The target is a GNAT family N-acetyltransferase from Actinomycetes.

Target sequence: MTVSLAPMPASALAAWVRVQRAAYISDRMRAGDDEAAATRTADASYETYFPDGSPAAGHDVLSVLDGGRPVGSLWLGPHPSDLDGVWWVWDVQIDAAERGRGLGRAAMLLAESHVRSRGGSALALNVFGFNTPARALYASLGYEPTALQLRKPL

Starting minibinder sequence: SKEERKKLKKRVKKNYKKFKKSKKFTKKDKKKFKRSYRIAVRALELLEDIEELPDKGFNPEERIIAIKAITRLLKKQERLLEKAKKNQ

This is the structural model for those sequences.
Amino acid sequence: MTVSLAPMPASALAAWVRVQRAAYISDRMRAGDDEAAATRTADASYETYFPDGSPAAGHDVLSVLDGGRPVGSLWLGPHPSDLDGVWWVWDVQIDAAERGRGLGRAAMLLAESHVRSRGGSALALNVFGFNTPARALYASLGYEPTALQLRKPL
Amino acid sequence: SKEERKKLKKRVKKNYKKFKKSKKFTKKDKKKFKRSYRIAVRALELLEDIEELPDKGFNPEERIIAIKAITRLLKKQERLLEKAKKNQ
Repeated sequence: MTVSLAPMPASALAAWVRVQRAAYISDRMRAGDDEAAATRTADASYETYFPDGSPAAGHDVLSVLDGGRPVGSLWLGPHPSDLDGVWWVWDVQIDAAERGRGLGRAAMLLAESHVRSRGGSALALNVFGFNTPARALYASLGYEPTALQLRKPL
Repeated sequence: SKEERKKLKKRVKKNYKKFKKSKKFTKKDKKKFKRSYRIAVRALELLEDIEELPDKGFNPEERIIAIKAITRLLKKQERLLEKAKKNQ
């Protein structure tokens, strides 16, 4: 297993954006948004960070490769509030057929190296509460909550 | 922040009013404008939700993203309006 990162080919970006936008809407609905709310958030996000279909300045959309073969994607960029030196994992995804092989952990370690080599001092992210495997992975890598959003139905 | 949203909303409405009065848009640019307007309205609605329902669990980054989106879309709308003027 030889995991590496490479820039996602421009020819793949449009399809990738469509797939990730749909997945993000689905995740937000799973976290409690209705479809209209999830769509409003997705539209704002993807318009901001993929103006005219290309990544905004400072945003890197990378293929995760196993022996040169694409097995997932990684989207890194500045913290949403532009906190100095803080990078953000905007998306990390391992193809369903490739899961269970430690590729997610490898991708995150590569993301940390990517950020460090570019002068970043921290890597941060948001993870939906329902995503138990991702939360466990991040905890095992030393990520700690900076805030928690909680809800109790009445 | 409410003042910032209100200023953005006024600009979105003003640009749409100019769009409706113009007959100089190409078919392609009309589609681009309509899409830009639709997304800007949705982002304004997100800002209003955040302002009116702060206990709904909105991520603090969502407000920043919405403002960035609206600002970018206003610039696109204004460029399209200027391009339409030059179409004679």

Every structure, gain, loss and neutral result described here is computed rather than measured.

The first mutant pairs Phe58Tyr with Asn59Thr in a binder loop, and predicted binding is improved. Phe58 only grazes target Gln149, whereas Tyr58 makes a backbone hydrogen bond to it. Position 59 stays marginal, and binder Glu62 loses its contact with target Thr41. The new bond may explain the gain, though neither substitution is tested alone. Both enter the working design.

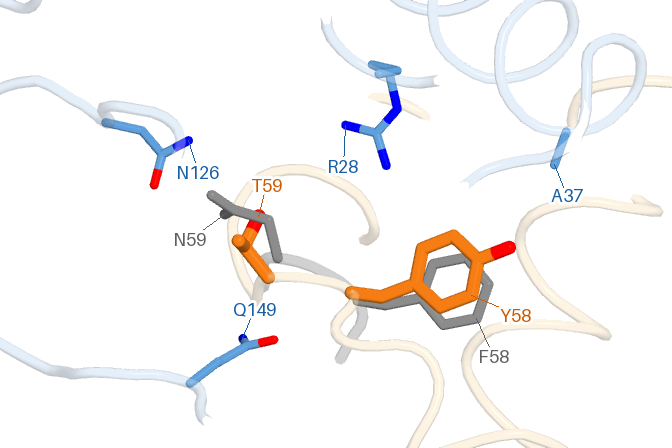
Phe58Tyr and Asn59Thr, with old side chains in gray, new ones in orange, and target residues including Arg28 and Gln149 in blue. Dashes in these pictures mark polar contacts in a single prediction; a bond that most other predictions lack is treated as absent in the text.

Combining Glu45Trp, Glu61Leu, Arg72Gln and Leu73Asp is predicted to be very damaging, and the mutant cannot be placed reliably on the target. In the working design, Glu61 lies against target Pro80 and Trp88, Arg72 against Pro51, and Leu73 against Glu47. An aspartate beside that glutamate could be repelled, but the other substitutions may contribute too. None is kept.

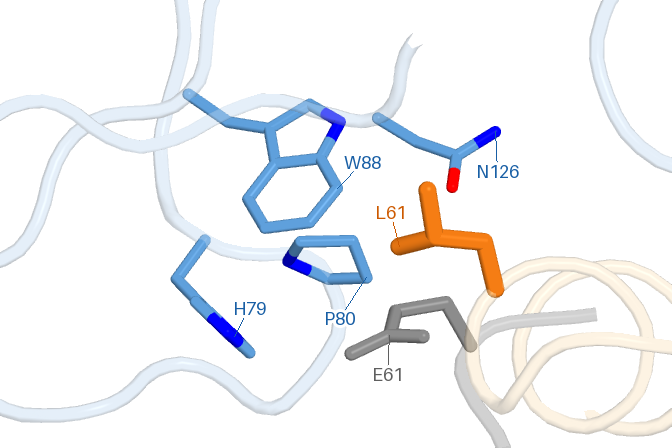
Glu61Leu laid onto the earlier pose, near target His79, Pro80 and Trp88.

Ala43Val, in the binder's second helix, gives a predicted gain. The alanine has no steady contact, while valine reaches target Asp43 and Ala44. Its extra methyl groups probably fill a small gap against the target helix. Val43 is carried forward.

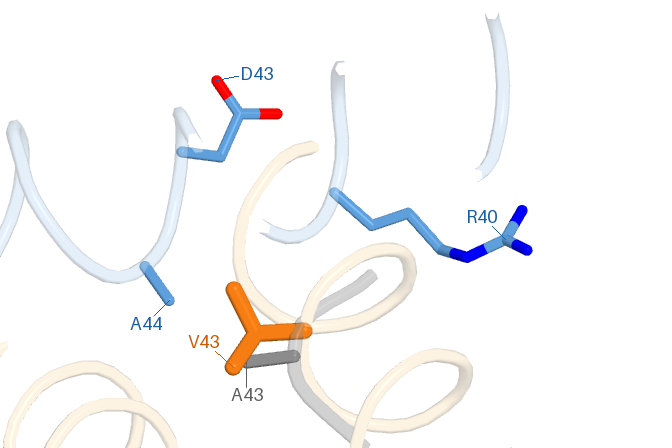
Ala43Val beside target Arg40, Asp43 and Ala44.

Arg42Glu, Tyr58Gly, Glu62Asp and Ala66Thr together are strongly disfavored by the calculation. Binder position 42 trades a salt bridge with target Asp43 for a close approach of like charges, and binder Ile39 loses its packing against Asp43 and Glu47. The other substituted positions keep their contacts. Repulsion is thus a plausible cause, although glycine might also loosen the loop. The working design stays as it is.

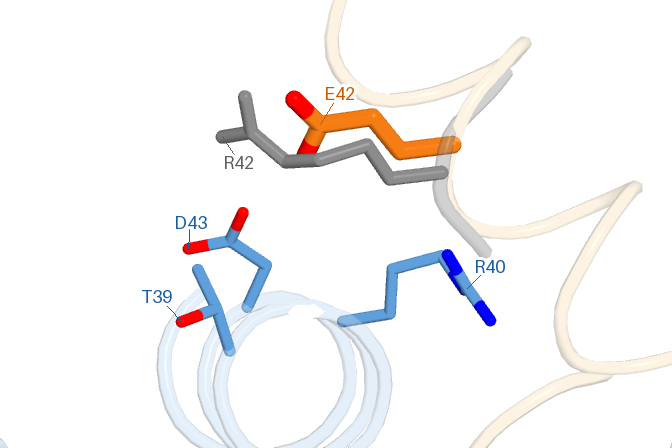
Arg42Glu with target Thr39, Arg40 and Asp43.

With Leu46Thr and Ile65Phe, predicted binding is sharply reduced, and no dependable binding mode emerges. Binder Leu46 normally rests on target Arg40. Ile65, in the binder's third helix, nestles among target Ala44, Ser45, Tyr49, Pro80 and Trp90, where a rigid aromatic ring may not fit. Shortening residue 46 could also cost packing. The pair is dropped.

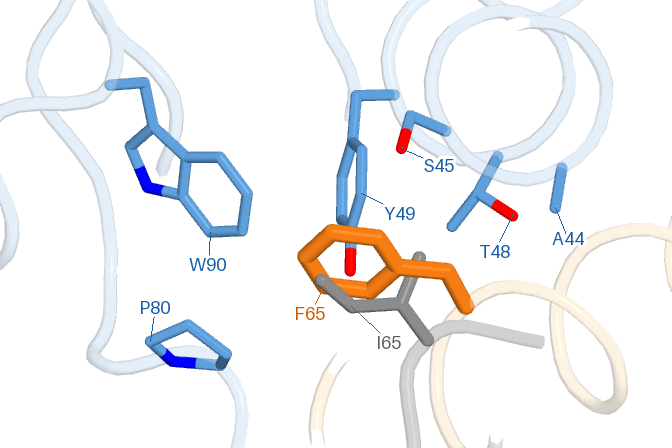
Ile65Phe among target Ala44, Ser45, Thr48, Tyr49, Pro80 and Trp90.

On its own, Arg42Gln is predicted to be tolerated, with no clear change. Glutamine still leans on target Arg40 but gives up the salt bridge to Asp43. Binder Ile39 also loses touch with Asp43, while binder Arg72 gains a hydrogen bond to the backbone of target Glu47. The salt bridge therefore looks dispensable, or at least replaceable. The working design retains arginine.

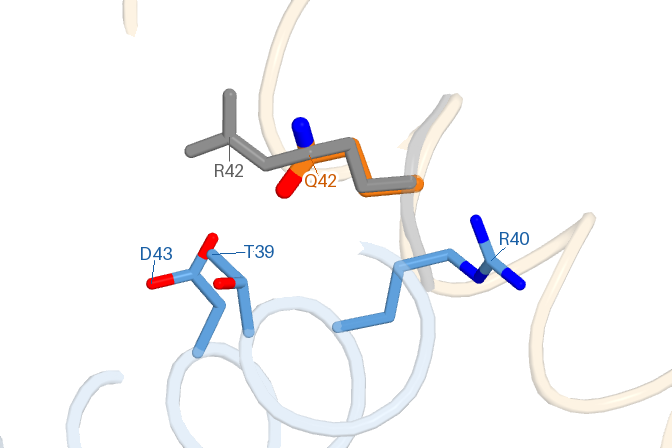
Arg42Gln near target Thr39, Arg40 and Asp43.

Tyr58Asn plus Glu61Met brings a large predicted loss and is set aside. The original residues supply the backbone hydrogen bond to target Gln149 and the packing against Pro80 and Trp88. With no trustworthy model of the mutant complex, the contacts cannot show which substitution matters.

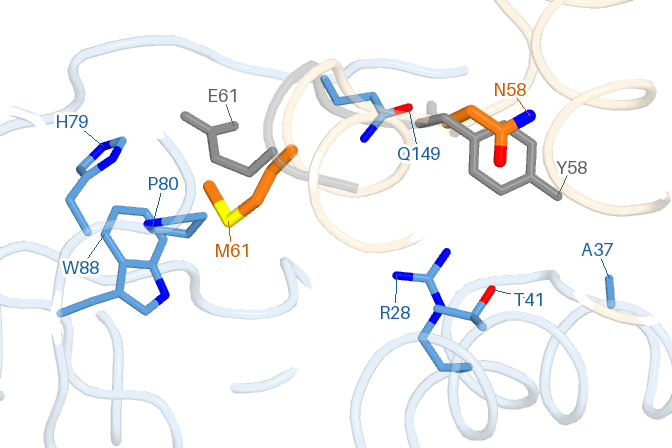
Tyr58Asn and Glu61Met with target residues including Pro80, Trp88 and Gln149.

The mutant carrying Arg42Phe and Asp49Ala is predicted to be very harmful, and its placement is uncertain. It removes the charges that pair with target Asp43 and Arg40, respectively. Since glutamine at 42 manages without the first bridge, suspicion falls on the loss of Asp49 or on the bulky phenylalanine amid charged neighbors. Neither substitution is adopted.

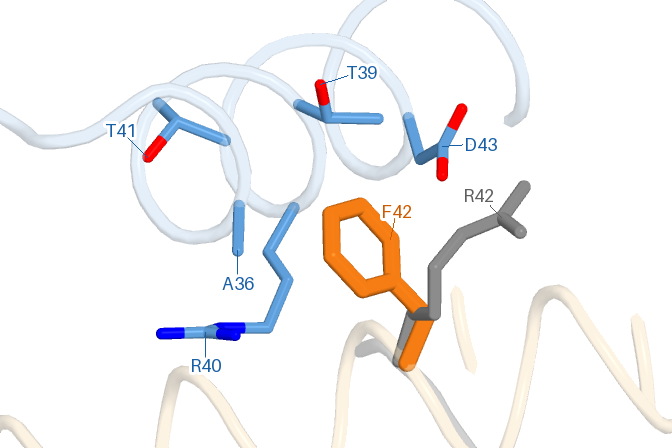
Arg42Phe laid onto the earlier pose, near target Thr39, Arg40 and Asp43.

Lys56Phe with Ile65Trp is heavily disfavored by the calculation, which finds no convincing complex. Binder Lys56 only skims target Asp33 and Ala37, whereas Ile65 is closely surrounded. Both mutants with an aromatic residue at 65 fare badly, which suggests limited room, although each carries another substitution. The working design is unaltered.

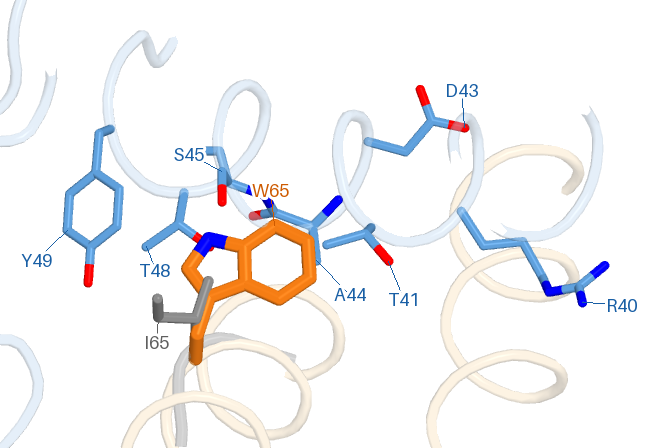
Ile65Trp laid onto the earlier pose, with target residues including Ala44, Ser45, Thr48 and Tyr49.

For Ile39Lys, Glu45Gln, Glu61Lys and Glu62Trp, the result is a large predicted loss with no reliable pose. Binder Glu45 and Glu62 ordinarily form salt bridges with target Arg40 and Arg28, and Ile39 lies across target Asp43 and Glu47. Stripping acids and adding lysines probably suits those arginines poorly. The whole set is discarded.

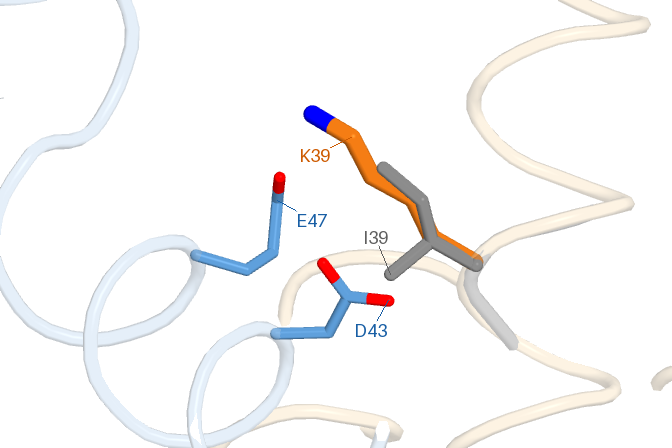
Ile39Lys laid onto the earlier pose, beside target Asp43 and Glu47.

Leu46Ser and Asp49Arg are jointly predicted to be severely damaging, leaving the binder's position unresolved. Both original residues engage target Arg40, leucine by packing and aspartate by a salt bridge. Serine offers little nonpolar surface, and arginine would bring a like charge close, so either could be responsible. Neither goes forward.

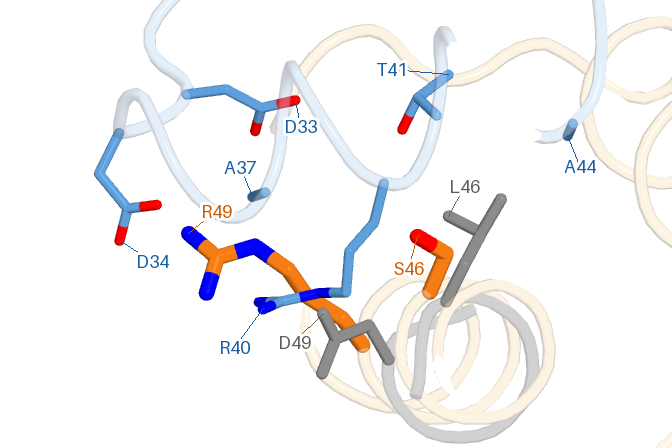
Leu46Ser and Asp49Arg near target Ala37, Arg40 and Thr41.

Ala69Leu alone greatly reduces predicted binding, and no credible pose is found. Binder Ala69 sits against target Ala44 and has a backbone hydrogen bond with Thr48. The helices probably approach too closely here to admit a leucine, so alanine stays.

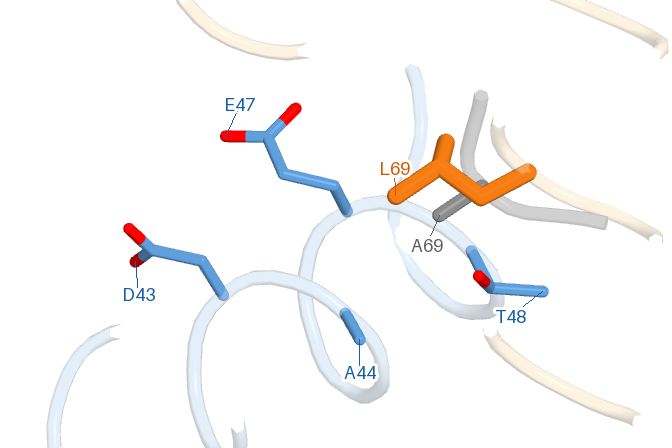
Ala69Leu with target Asp43, Ala44, Glu47 and Thr48.

Tyr16Ile together with Ile39Val is predicted to be advantageous. Position 16, in the binder's first helix, has no steady target contact before or after. Val39 only brushes target Asp43 in this model, where isoleucine lies against both Asp43 and Glu47. The contacts do not explain the gain. Both substitutions join the working design.

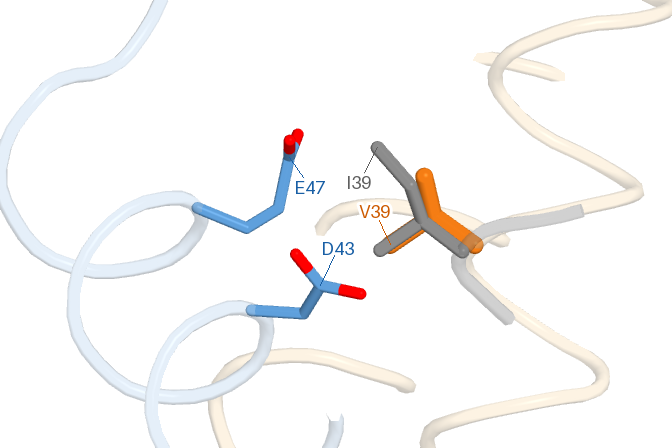
Ile39Val beside target Asp43 and Glu47.

Ala66Val and Arg72Lys produce a steep predicted loss. Binder residue 66 remains at the fringe of target Ala44, while residue 72 shifts from target Pro51 to Tyr49. Binder Ile65 loses its Ser45 contact and its backbone hydrogen bond with Thr48, and binder Arg42 comes off Arg40. New contacts from binder Leu46 and Tyr58 apparently do not make up for what may be a poorly seated third helix. The pair is not retained.

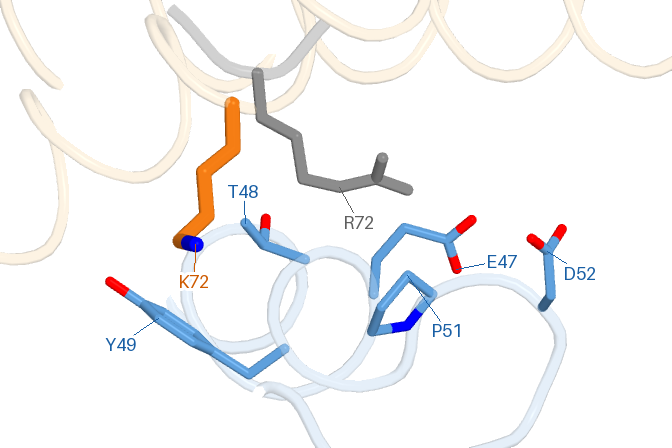
Arg72Lys near target Thr48, Tyr49, Pro51 and Asp52.

The combination of Ser1Gly, Lys6Leu, Leu8Trp and Arg42Ser is favored by the calculation. The first three positions have no steady target contact in either form. Ser42 touches and hydrogen bonds to target Asp43, replacing arginine's salt bridge and its contact with Arg40. Binder Leu46 gains packing against target Thr41, while Tyr58 loses its bond to Gln149. A compact polar residue may let the helices settle together, but serine's share is not isolated. All four are carried forward.

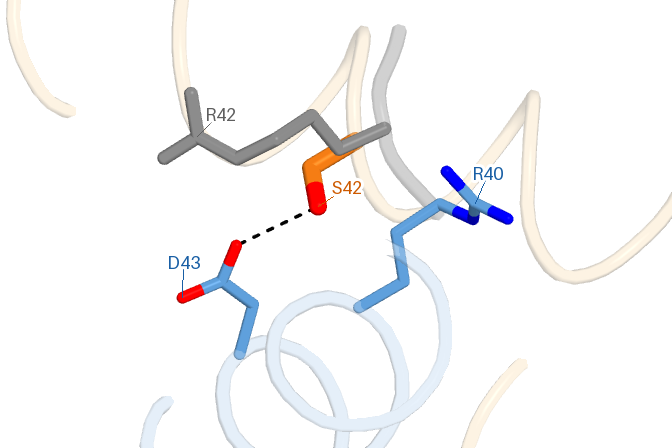
Arg42Ser with target Arg40 and Asp43.

Glu62Asp leaves predicted binding essentially unchanged. The shorter acid still forms the salt bridge with target Arg28, and the backbone hydrogen bond to target Gln149 passes from binder Gly57 to Tyr58. Either length seems acceptable, which makes this substitution a less likely cause of the loss in the earlier mutant containing it. The working design keeps Glu62.

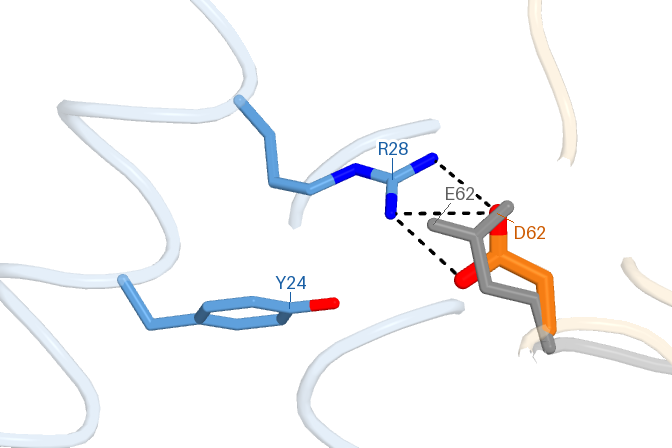
Glu62Asp beside target Tyr24 and Arg28.

When Lys56Gln, Tyr58Gly, Glu61Leu and Glu62Ser are made together, predicted binding is much reduced. Ser62 has no salt bridge to target Arg28, and Leu61 keeps target Pro80 but loses Trp88. Residue 56 stays peripheral, and Gly58 makes no steady contact. Binder Leu46, Gly57 and Ile65 also lose their contacts with target Thr41, Gln149 and Pro80, respectively, suggesting a broader loosening. These substitutions are left out.

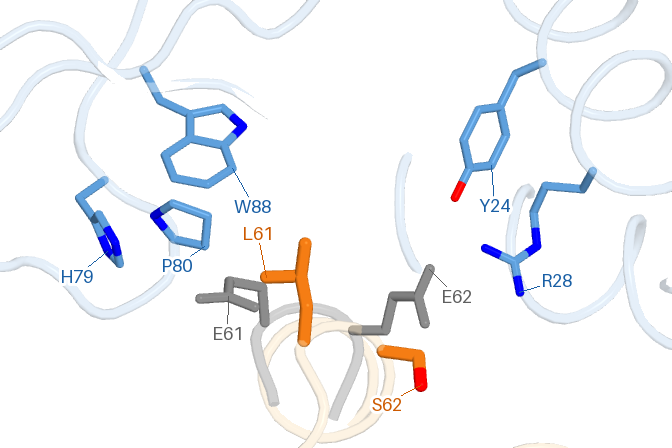
Glu61Leu and Glu62Ser with target residues including Arg28, Pro80 and Trp88.

The best design overall carries Ser1Gly, Lys6Leu, Leu8Trp, Tyr16Ile, Ile39Val, Arg42Ser, Ala43Val, Phe58Tyr and Asn59Thr. It shows a large predicted gain over the start, and its interface is modelled with confidence.

Final sequence: GKEERLKWKKRVKKNIKKFKKSKKFTKKDKKKFKRSYRVAVSVLELLEDIEELPDKGYTPEERIIAIKAITRLLKKQERLLEKAKKNQ

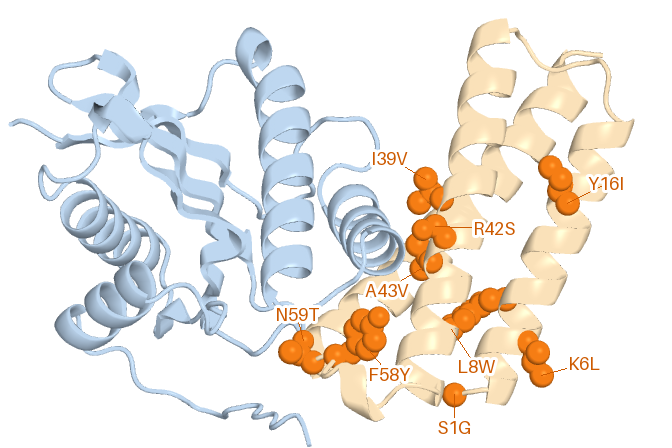
The final complex, with the target in pale blue, the binder in pale orange, and side chains that differ from the start as orange spheres.

Against this target, the predictions favor a binder whose second and third helices fit closely along the target helix running through Arg40, Ala44 and Thr48. At the center, they favor Ile65 in the hollow formed by target Ala44, Ser45, Tyr49, Pro80 and Trp90, with Ala69 and Val43 against Ala44. Single substitutions give the clearest lesson on size: binder position 43 benefits from growing to valine, whereas 69 does not accept leucine.

Around that center, the favored design sets acids against the target's arginines, with Glu45 and Asp49 at Arg40, supported by Leu46 packing, and Glu62 at Arg28, where aspartate also serves. Binder Glu61 contacts target Pro80 and Trp88, Arg72 contacts Thr48 and Pro51, and Val39 and Leu73 cover Glu47 in the final model. Position 42 can be neutral and polar. Binder Lys68 and Lys76 pair with target Asp82 and Asp52, though neither is tested by substitution.

Besides bulk at 69, the predictions argue against aromatics at 65, an acid at 42, small polar residues at 46, and removing the acids at 49, 61 or 62. Those warnings come from mutants with several substitutions, so each is less certain individually.